# Shaping a minibinder for the Eastern equine encephalitis virus macro domain

The target is the macro domain of Eastern equine encephalitis virus polyprotein P1234: APAYRVIRGDISKSTDEAIVNAANNKGQPGAGVCGALYKKWPGAFDKVPIATGTAHLVKHTPNIIHAVGPNFSRVSEVEGNQKLSEVYMDIAKIINRERYNKVSIPLLSTGIYAGGKDRVMQSLNHLFTAMDTTDADVTIYCLDKQWEARIKDAIARKE

The starting design is a 90-residue minibinder: EKLEELLKRKGFFLISKDGNVLIVAKKKISKEDIKELEKAFKKIGVKVKLKVRKSKKGYYIIEGNVNPKDVKKIRAAVTSLPDNIFSYAR

The predicted pose of the binder on its target:
């Protein structure tokens, strides 16, 4: 199986053993990915505050890794880039500790936290760097057709 | 100075504020490479033991820990790597 693939679709339909949530720092349900996951698995939300740039695992079936990407509307580009790298590395640390084999993950900080800028490739490159340190098969979820095509191209070039 | 050049050739370099060191390399990392890296850290006054593993994705992952007080010193030694130097929180 390939180490990376992309699916255009709702990440809450993933059957992977671990799913990354694009969380907020309050540990509470939000919109988008977070809202869809909460609707399906409310028991995987312990509502513990999560520092921006970090990840928090809630063990469940499926396991949910709540990850808080930086809000680029509230931080400098330098701080945001640093926090984005850190959150993906924190996800990788959890994956390695737990020995997860299959993980579904969205592109962090590409929606309402993007500060009005196209951050698909920025987020994806940090995702690759971090996930390259894991043994997991990674499925990247997105909703936009053009994003899917760009992610597919990036995966192909990585080989 | 030598540390910086070694890191440029090895790939991505990350260091957390807590002193966790991570180097992600595409090329195979030998025992001699590890000793060279440890010596380069020592030249700037930083003691570290580095371990290497290979991921199933074909990357060589070099890991180690430094005293958190040395993080600032390491960052100063590698100023030409801003995109490859990150604080890893936790």
């Amino acid at each position: 199986a390939p180490a990376y693939r992309v699916i255009r679709g709702d990440i809450s339909k993933s059957t992977d053993e671990a799913i990354v949530n694009a969380a907020n720092n309050k540990g509470q349900p939000g919109a988008g990915v977070c809202g869809a996951l909460y609707k399906k698995w409310p028991g995987a939300f312990d509502k513990v505050p999560i520092a921006t740039g970090t990840a928090h695992l809630v063990k469940h079936t499926p396991n949910i890794i709540h990850a808080v990407g930086p809000n680029f509307s509230r931080v400098s580009e330098v701080e945001g880039n640093q926090k984005l790298s850190e959150v993906y590395m924190d996800i990788a640390k959890i994956i390695n500790r737990e020995r997860y084999n299959k993980v579904s993950i969205p592109l962090l900080s590409t929606g309402i936290y993007a500060g009005g800028k196209d951050r698909v490739m920025q987020s994806l490159n940090h995702l690759f760097t971090a996930m390259d340190t894991t043994d997991a098969d990674v499925t990247i979820y997105c909703l936009d057709k053009q994003w899917e095509a760009r992610i597919k191209d990036a995966i192909a070039r990585k080989e | 100075e030598k540390l910086e050049e070694l890191l440029k050739r090895k790939g991505f370099f990350l260091i957390s504020k807590d002193g966790n060191v991570l180097i992600v390399a595409k090329k195979k990392i030998s025992k001699e490479d590890i000793k060279e890296l440890e010596k380069a850290f020592k030249k700037i006054g930083v003691k570290v033991k580095l371990k290497v593993r290979k991921s199933k994705k074909g990357y060589y992952i070099i890991e180690g820990n430094v005293n958190p007080k040395d993080v600032k010193k390491i960052r100063a030694a590698v100023t030409s790597l801003p995109d490859n130097i990150f604080s890893y929180a936790r």

The site is largely helical. One target helix presents Met89 amid the polar Gln82, Ser85, Glu86 and Lys93. Another presents Thr129, Ala130, Asp132 and Thr133, then gives way to a loop from Thr134 to Ala136. The starting binder lays its strands against these helices and reaches the loop with its own Lys56 and Lys57.

All structures and binding effects described here are predictions, not measurements.

## 1. p.Ile15Leu and p.Asn20Glu

The model says p.Ile15Leu with p.Asn20Glu greatly strengthens the interface. Neither original strand residue holds a lasting contact. In a shifted pose, binder Leu15 rests against target Met89, Thr129 and Ala130, while binder Glu20 meets Met89 and forms a salt bridge with target Lys93. Nonpolar burial and charge pairing may both contribute. This design becomes the current lead.

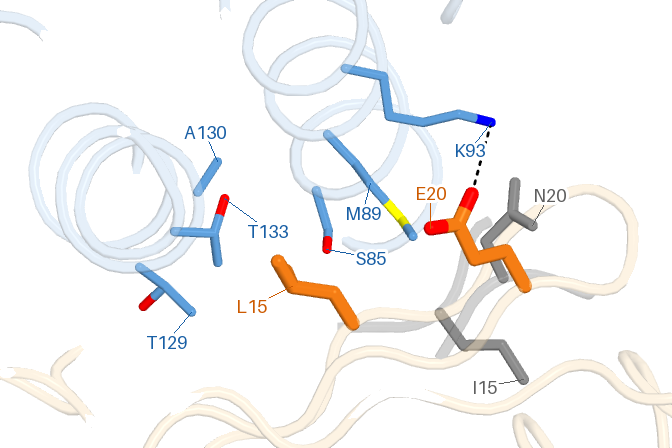
Mutations p.Ile15Leu and p.Asn20Glu, with old side chains gray, new ones orange, and target residues including Met89, Lys93 and Thr129 blue. These views use one predicted model apiece and draw its polar contacts as dashes; a bond that most other predictions lack is treated as absent in the text.

## 2. p.Tyr59Val, p.Arg75Lys and p.Asn84Lys

Within the binder, p.Tyr59Val, p.Arg75Lys and p.Asn84Lys leave predicted affinity about the same. Binder Val59 still lies against target Asp132 but lacks the hydroxyl to bond with Lys158. On the binder's third helix, Lys75 gives up target Gln82 yet keeps the salt bridge to Glu86, perhaps the more valuable contact. Binder position 84 remains disengaged. The current lead stands.

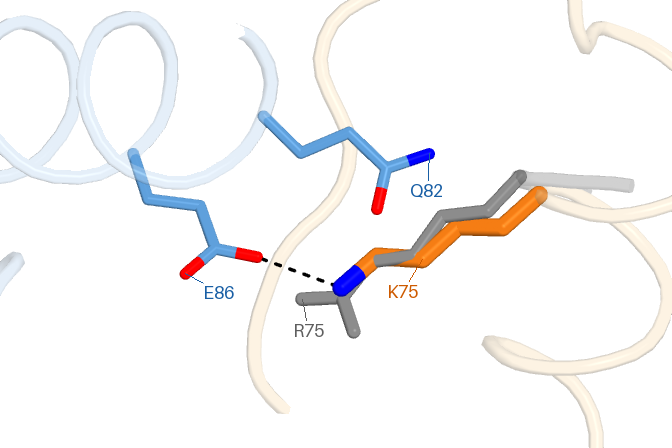
Mutation p.Arg75Lys beside target Gln82 and Glu86.

## 3. p.Lys56Arg, p.Arg75Ser and p.Ile85Leu

Should the binder carry p.Lys56Arg, p.Arg75Ser and p.Ile85Leu, its affinity is expected to fall. Binder Arg56 adds a salt bridge to target Asp135, and binder position 85 still has no stable partner. The short, neutral binder Ser75 hydrogen-bonds to target Gln82 but forfeits the charge pair with Glu86, a loss that may outweigh the gain. The mutations are dropped.

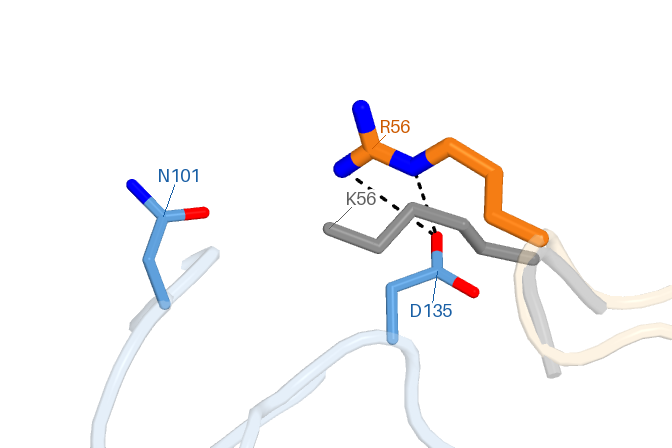
Mutation p.Lys56Arg with target Asn101 and Asp135.

## 4. p.Lys57Ser, p.Tyr59Ile and p.Ala89Lys

In predicted binding, the variant with p.Lys57Ser, p.Tyr59Ile and p.Ala89Lys is severely impaired. In the current lead, Lys57 hydrogen-bonds to the target backbone at Met131, Thr134 and Ala136, while binder Tyr59 engages target Asp132 and Lys158. Binder Ala89 has no regular contact. Disturbing positions 57 and 59 together may be costly, but the variant cannot be placed reliably, so the cause stays open. It is discarded.

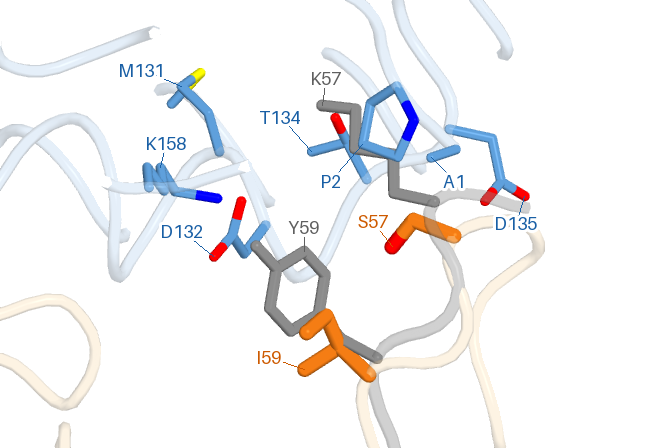
Mutations p.Lys57Ser and p.Tyr59Ile with target Met131, Asp132, Thr134 and Lys158.

## 5. p.Phe13Thr and p.Phe86Ser

As far as modelled binding goes, p.Phe13Thr with p.Phe86Ser is roughly neutral. Binder loop residue 86 lets go of target Thr129, while Thr13 on the binder's first strand settles against it. One contact may simply compensate for the other. The current lead is retained.

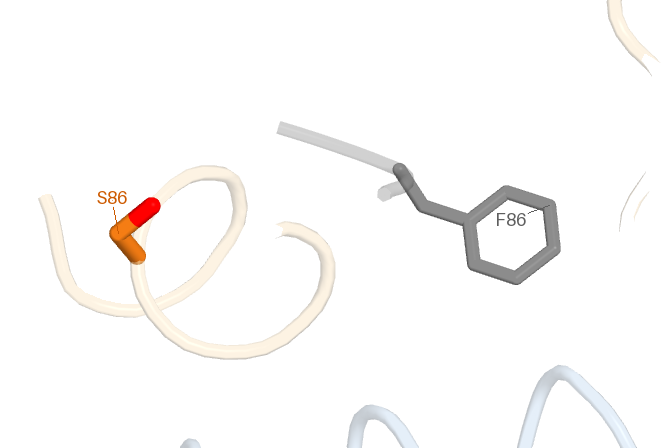
Mutation p.Phe86Ser, with no target residue near enough to draw.

## 6. p.Phe12Arg, p.Leu14Met and p.Asp83Tyr

Prediction places p.Phe12Arg, p.Leu14Met and p.Asp83Tyr far above the current lead. The pose moves, and two idle first-strand positions engage. Binder Arg12 hydrogen-bonds to target Thr129 and pairs with Asp132, despite the like charge of nearby Lys158. Binder Met14 spans target Ser85, Met89, Thr129 and Ala130, taking over from binder Leu15. Its flexible, nonpolar chain seems suited to bridging the two helices.

Binder residue 83 also moves from target Gln122 to Asn81 and Gln82, so no single mutation can claim the gain. All three enter the current lead.

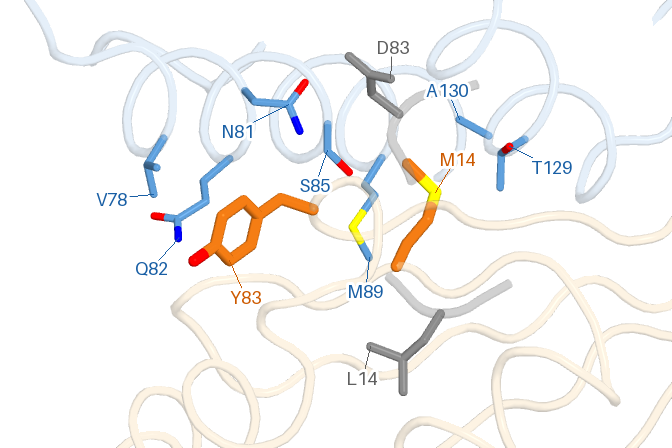
Mutations p.Asp83Tyr and p.Leu14Met with target Asn81, Gln82, Met89, Thr129 and Ala130.

## 7. p.Met14Asn, p.Tyr59Asn and p.Ile61Asn

The model says p.Met14Asn, p.Tyr59Asn and p.Ile61Asn greatly weaken the interface. The original strand residues cover the target's Met89 patch, Asp132 and Thr133, respectively. Small, polar asparagines probably replace that packing poorly, although no trustworthy pose emerges to show it. The current lead stays.

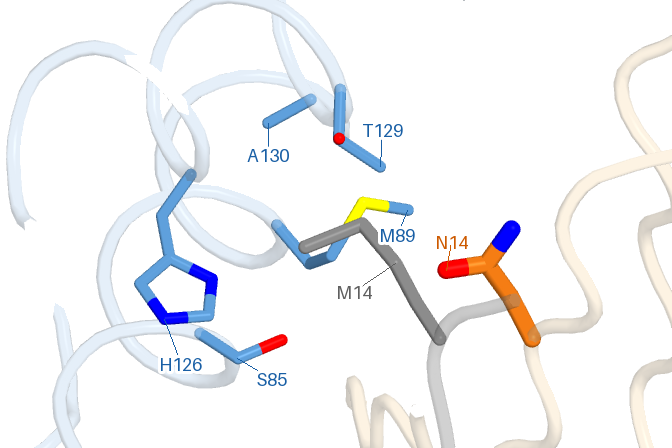
Mutation p.Met14Asn with target Ser85, Met89, Thr129 and Ala130.

## 8. p.Ser16Asn, p.Lys26Asp, p.Lys57Trp and p.Ile61Leu

Together, p.Ser16Asn, p.Lys26Asp, p.Lys57Trp and p.Ile61Leu sharply decrease predicted affinity. Beforehand, binder Ser16 and Ile61 lean on target Met89 and Thr133, and binder Lys26 grazes target Lys158. A bulky tryptophan may fit badly where binder Lys57 meets the target backbone, but the new pose is too uncertain to assign blame. None is kept.

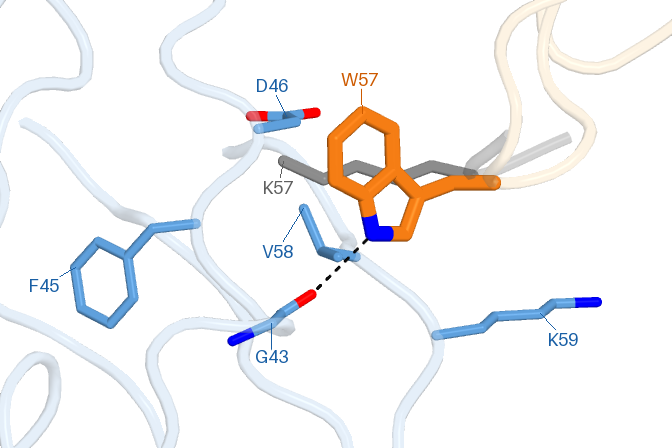
Mutation p.Lys57Trp with target Gly43, Phe45, Asp46, Val58 and Lys59.

## 9. p.Leu15Val, p.Arg53His, p.Lys56His and p.Tyr83Val

Should the binder carry p.Leu15Val, p.Arg53His, p.Lys56His and p.Tyr83Val, its affinity is expected to fall steeply. Binder Val15 and His53 sit out of steady contact, the latter losing a bond to the target's Thr133 backbone. Binder His56 holds target Asp135, and binder Val83 meets target Asn81. The damage may be indirect: as the pose shifts, binder Arg12 loses its salt bridge and Met14 leaves target Ser85 and Ala130. The design is set aside.

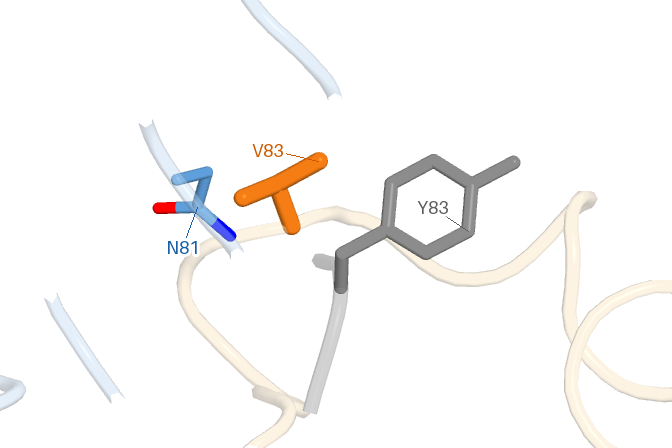
Mutation p.Tyr83Val beside target Asn81.

## 10. p.Lys17Arg, p.Leu22His and p.Ile61Leu

In computed binding, the variant with p.Lys17Arg, p.Leu22His and p.Ile61Leu is essentially unchanged. Binder His22 and Leu61 preserve packing against target Met89 and Thr133. Binder loop residue Arg17 adds salt bridges to target Glu86 and Asp90 without net benefit, possibly because water competes for these charges. The current lead remains.

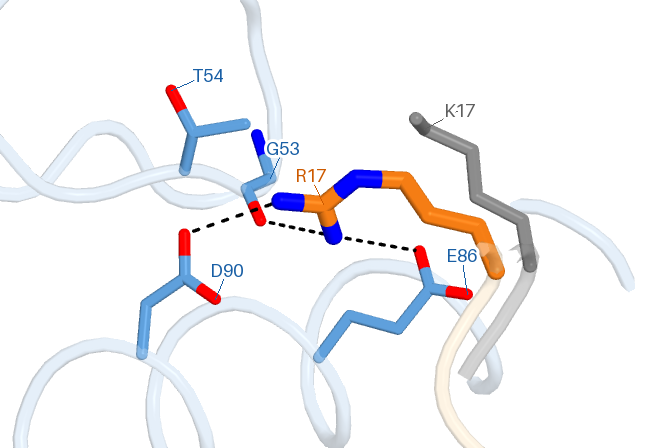
Mutation p.Lys17Arg with target Gly53, Glu86 and Asp90.

## 11. p.Leu22Lys, p.Ile29Val, p.Ser55Thr and p.Ser87Pro

For predicted binding, the combination of p.Leu22Lys, p.Ile29Val, p.Ser55Thr and p.Ser87Pro is beneficial. On the binder's third strand, Thr55 nestles against target Thr133, where serine only skimmed the neighbouring residues. Binder Lys22 leaves target Met89, binder Pro87 brushes target Asn125, and binder Val29 makes no lasting contact. Threonine's extra methyl group or a loop stiffened by proline could help, but neither is tested alone. This becomes the current lead.

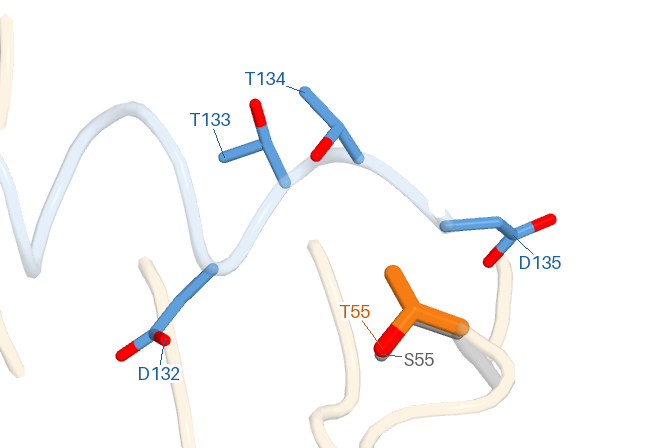
Mutation p.Ser55Thr with target Asp132 through Asp135.

## 12. p.Arg12Thr and p.Val24Arg

Modelling places p.Arg12Thr with p.Val24Arg below the current lead. Binder Thr12 still touches target Thr129 but loses the hydrogen bond there and the salt bridge to Asp132. Binder Arg24 rebuilds that bridge from the second strand, apparently without making up the difference. The binder also loses its Met14 contact with target Ala130 and its Glu20 pairing with target Lys93. Both mutations are dropped.

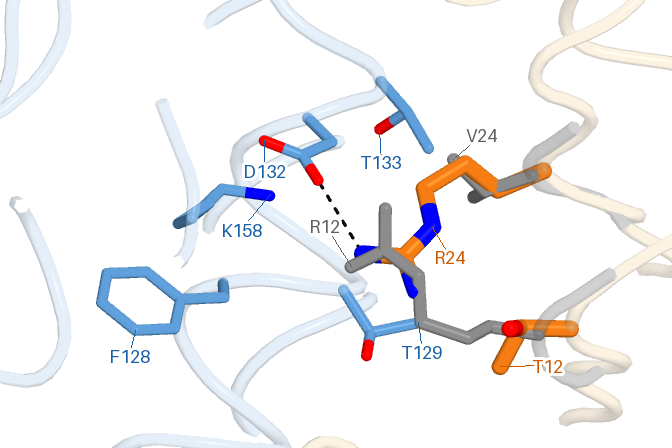
Mutations p.Val24Arg and p.Arg12Thr with target Thr129, Asp132 and Lys158.

## 13. p.Lys57Arg, p.Arg75Lys and p.Phe86Tyr

The model says p.Lys57Arg, p.Arg75Lys and p.Phe86Tyr greatly weaken the interface. Binder Arg57 keeps lysine's hydrogen bonds, but the pose shifts. Binder Lys75 releases target Gln82 and Glu86, binder Tyr86 leaves target His126, and binder Arg12 loses its salt bridge. Since Lys75 retains its own bridge in design 2, the effect of these conservative mutations seems to depend on context. The current lead holds.

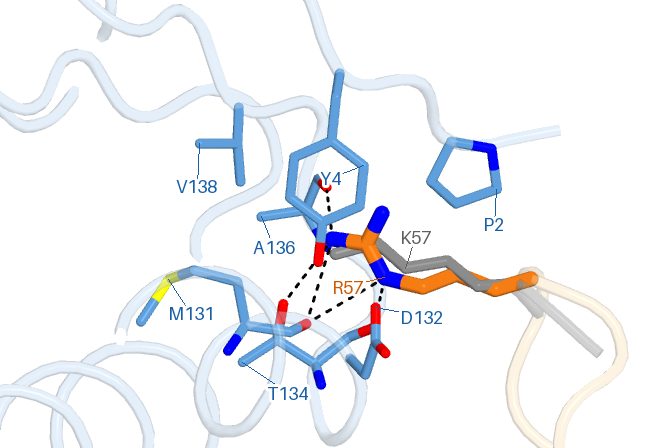
Mutation p.Lys57Arg with target Pro2, Tyr4, Met131, Thr134 and Ala136.

## 14. p.Lys57Ser, p.Tyr88Phe and p.Ala89Leu

Within the binder, p.Lys57Ser, p.Tyr88Phe and p.Ala89Leu scarcely alter predicted affinity. Binder Ser57 surrenders the hydrogen bonds around the target loop. In an altered pose, binder Phe88 trades a backbone bond to target Asn125 for packing against Met121, Asn125 and Ala154, which may compensate. Binder Leu89 makes only glancing contact. The binder's Lys57 thus appears replaceable here, though the design is not adopted.

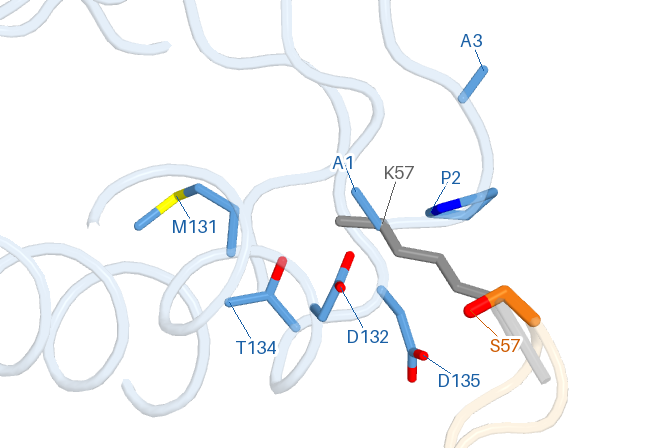
Mutation p.Lys57Ser with target Ala1, Pro2, Met131 and Thr134.

## 15. p.Ser16His, p.Arg53Ser and p.Phe86Gln

Should the binder carry p.Ser16His, p.Arg53Ser and p.Phe86Gln, its affinity is expected to hold about steady. Binder His16 keeps target Met89, reaches Glu86 and hydrogen-bonds to Asp90. Meanwhile, binder residues 53, 86 and 20 lose their links to target Thr133, His126 and Lys93, respectively. Gains and losses plausibly cancel, and the current lead continues.

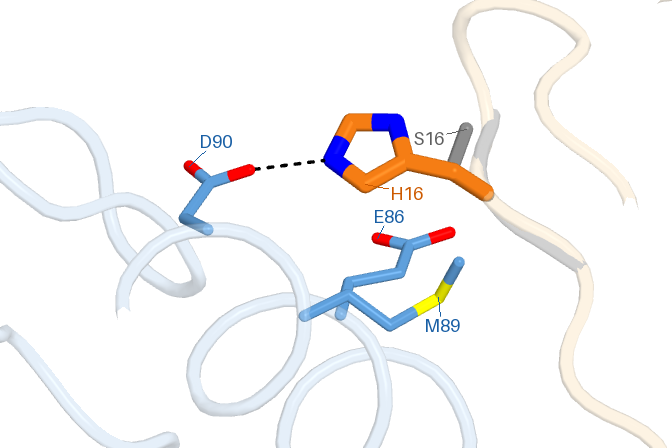
Mutation p.Ser16His with target Glu86, Met89 and Asp90.

## 16. p.Lys22Tyr, p.Arg75Ser, p.Pro87Thr and p.Ala89Ser

In predicted binding, the variant with p.Lys22Tyr, p.Arg75Ser, p.Pro87Thr and p.Ala89Ser is impaired. The binder repositions: its Tyr22 covers target Met89, its Thr87 grazes Gln82, and its Ser89 backbone bonds to Glu86. As in design 3, binder Ser75 lacks the salt bridge to target Glu86, a likely contributor, although binder Met14 also slips off target Ala130. Nothing is carried forward.

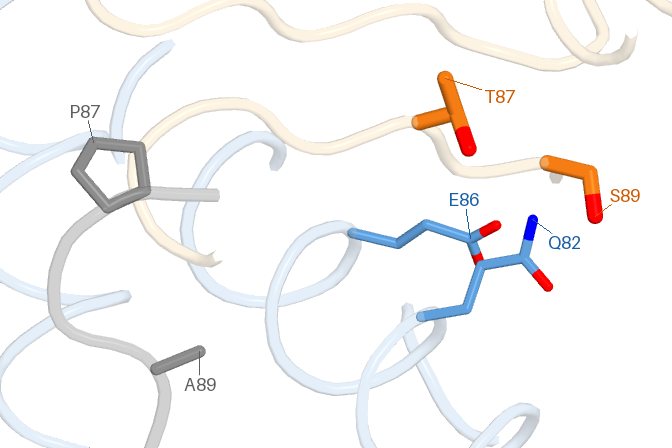
Mutations p.Ala89Ser and p.Pro87Thr with target Gln82 and Glu86.

## 17. p.Met14Phe, p.Arg53Trp and p.Phe86His

As far as modelled binding goes, p.Met14Phe, p.Arg53Trp and p.Phe86His are jointly detrimental. In a shifted pose, binder Phe14 contacts target Ser85, Glu86 and Met89 but leaves Thr129 and Ala130, suggesting that a rigid ring bridges the helices less well. Binder Trp53 loses the bond to target Thr133, and binder Arg12 its salt bridge, while binder His86 finds target Asn125 and Thr129. The current lead is kept.

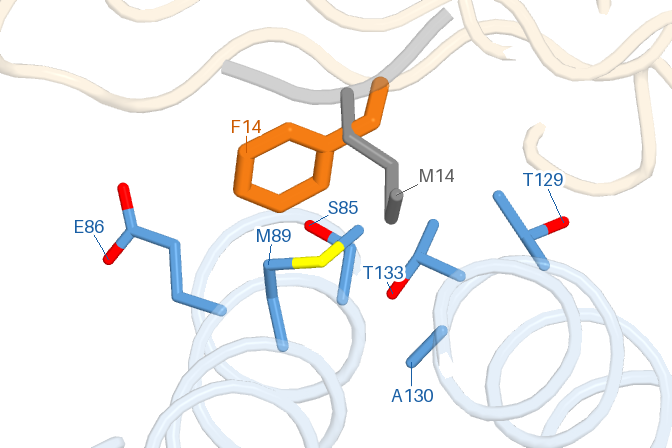
Mutation p.Met14Phe with target Ser85, Glu86, Met89, Thr129 and Ala130.

## What the target asks of a binder

The best design overall is design 11, predicted to bind far better than the start: EKLEELLKRKGRFMLSKDGEVKIVAKKKVSKEDIKELEKAFKKIGVKVKLKVRKTKKGYYIIEGNVNPKDVKKIRAAVTSLPYNIFPYAR

It carries p.Ile15Leu and p.Asn20Glu; p.Phe12Arg, p.Leu14Met and p.Asp83Tyr; and p.Leu22Lys, p.Ile29Val, p.Ser55Thr and p.Ser87Pro.

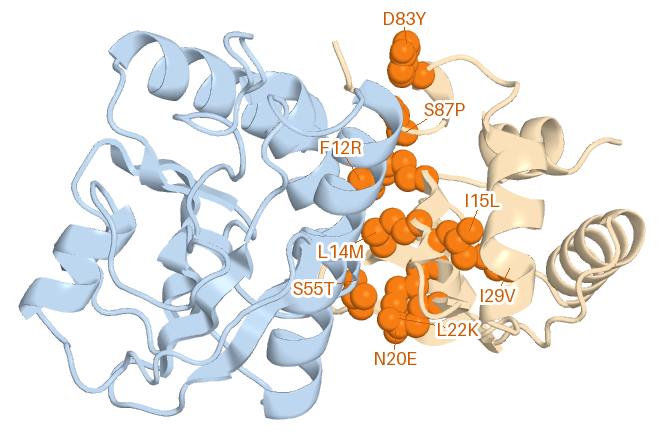
The final complex, with the target pale blue, the binder pale orange, and side chains that differ from the start as orange spheres.

The predictions favor a flexible, nonpolar side chain at binder position 14, reaching from target Met89 to Thr129 and Ala130. They also favor positive charges at binder positions 12 and 75, paired with target Asp132 and Glu86. Around target Asp132 and Thr133, they favor side chains with nonpolar surface, such as binder Thr55, Tyr59 and Ile61.

Binder Lys56 and Lys57 hold the target loop, and binder Glu20 pairs with target Lys93, although the last two links appear dispensable when other contacts form. Additional salt bridges do not reliably help.

The predictions disfavor combinations that put asparagines at the packing positions, serine at binder position 75, or bulkier residues at 57. The most consistent warning is a change that pulls binder residue 14 off target Ala130 or separates binder Arg12 from target Asp132.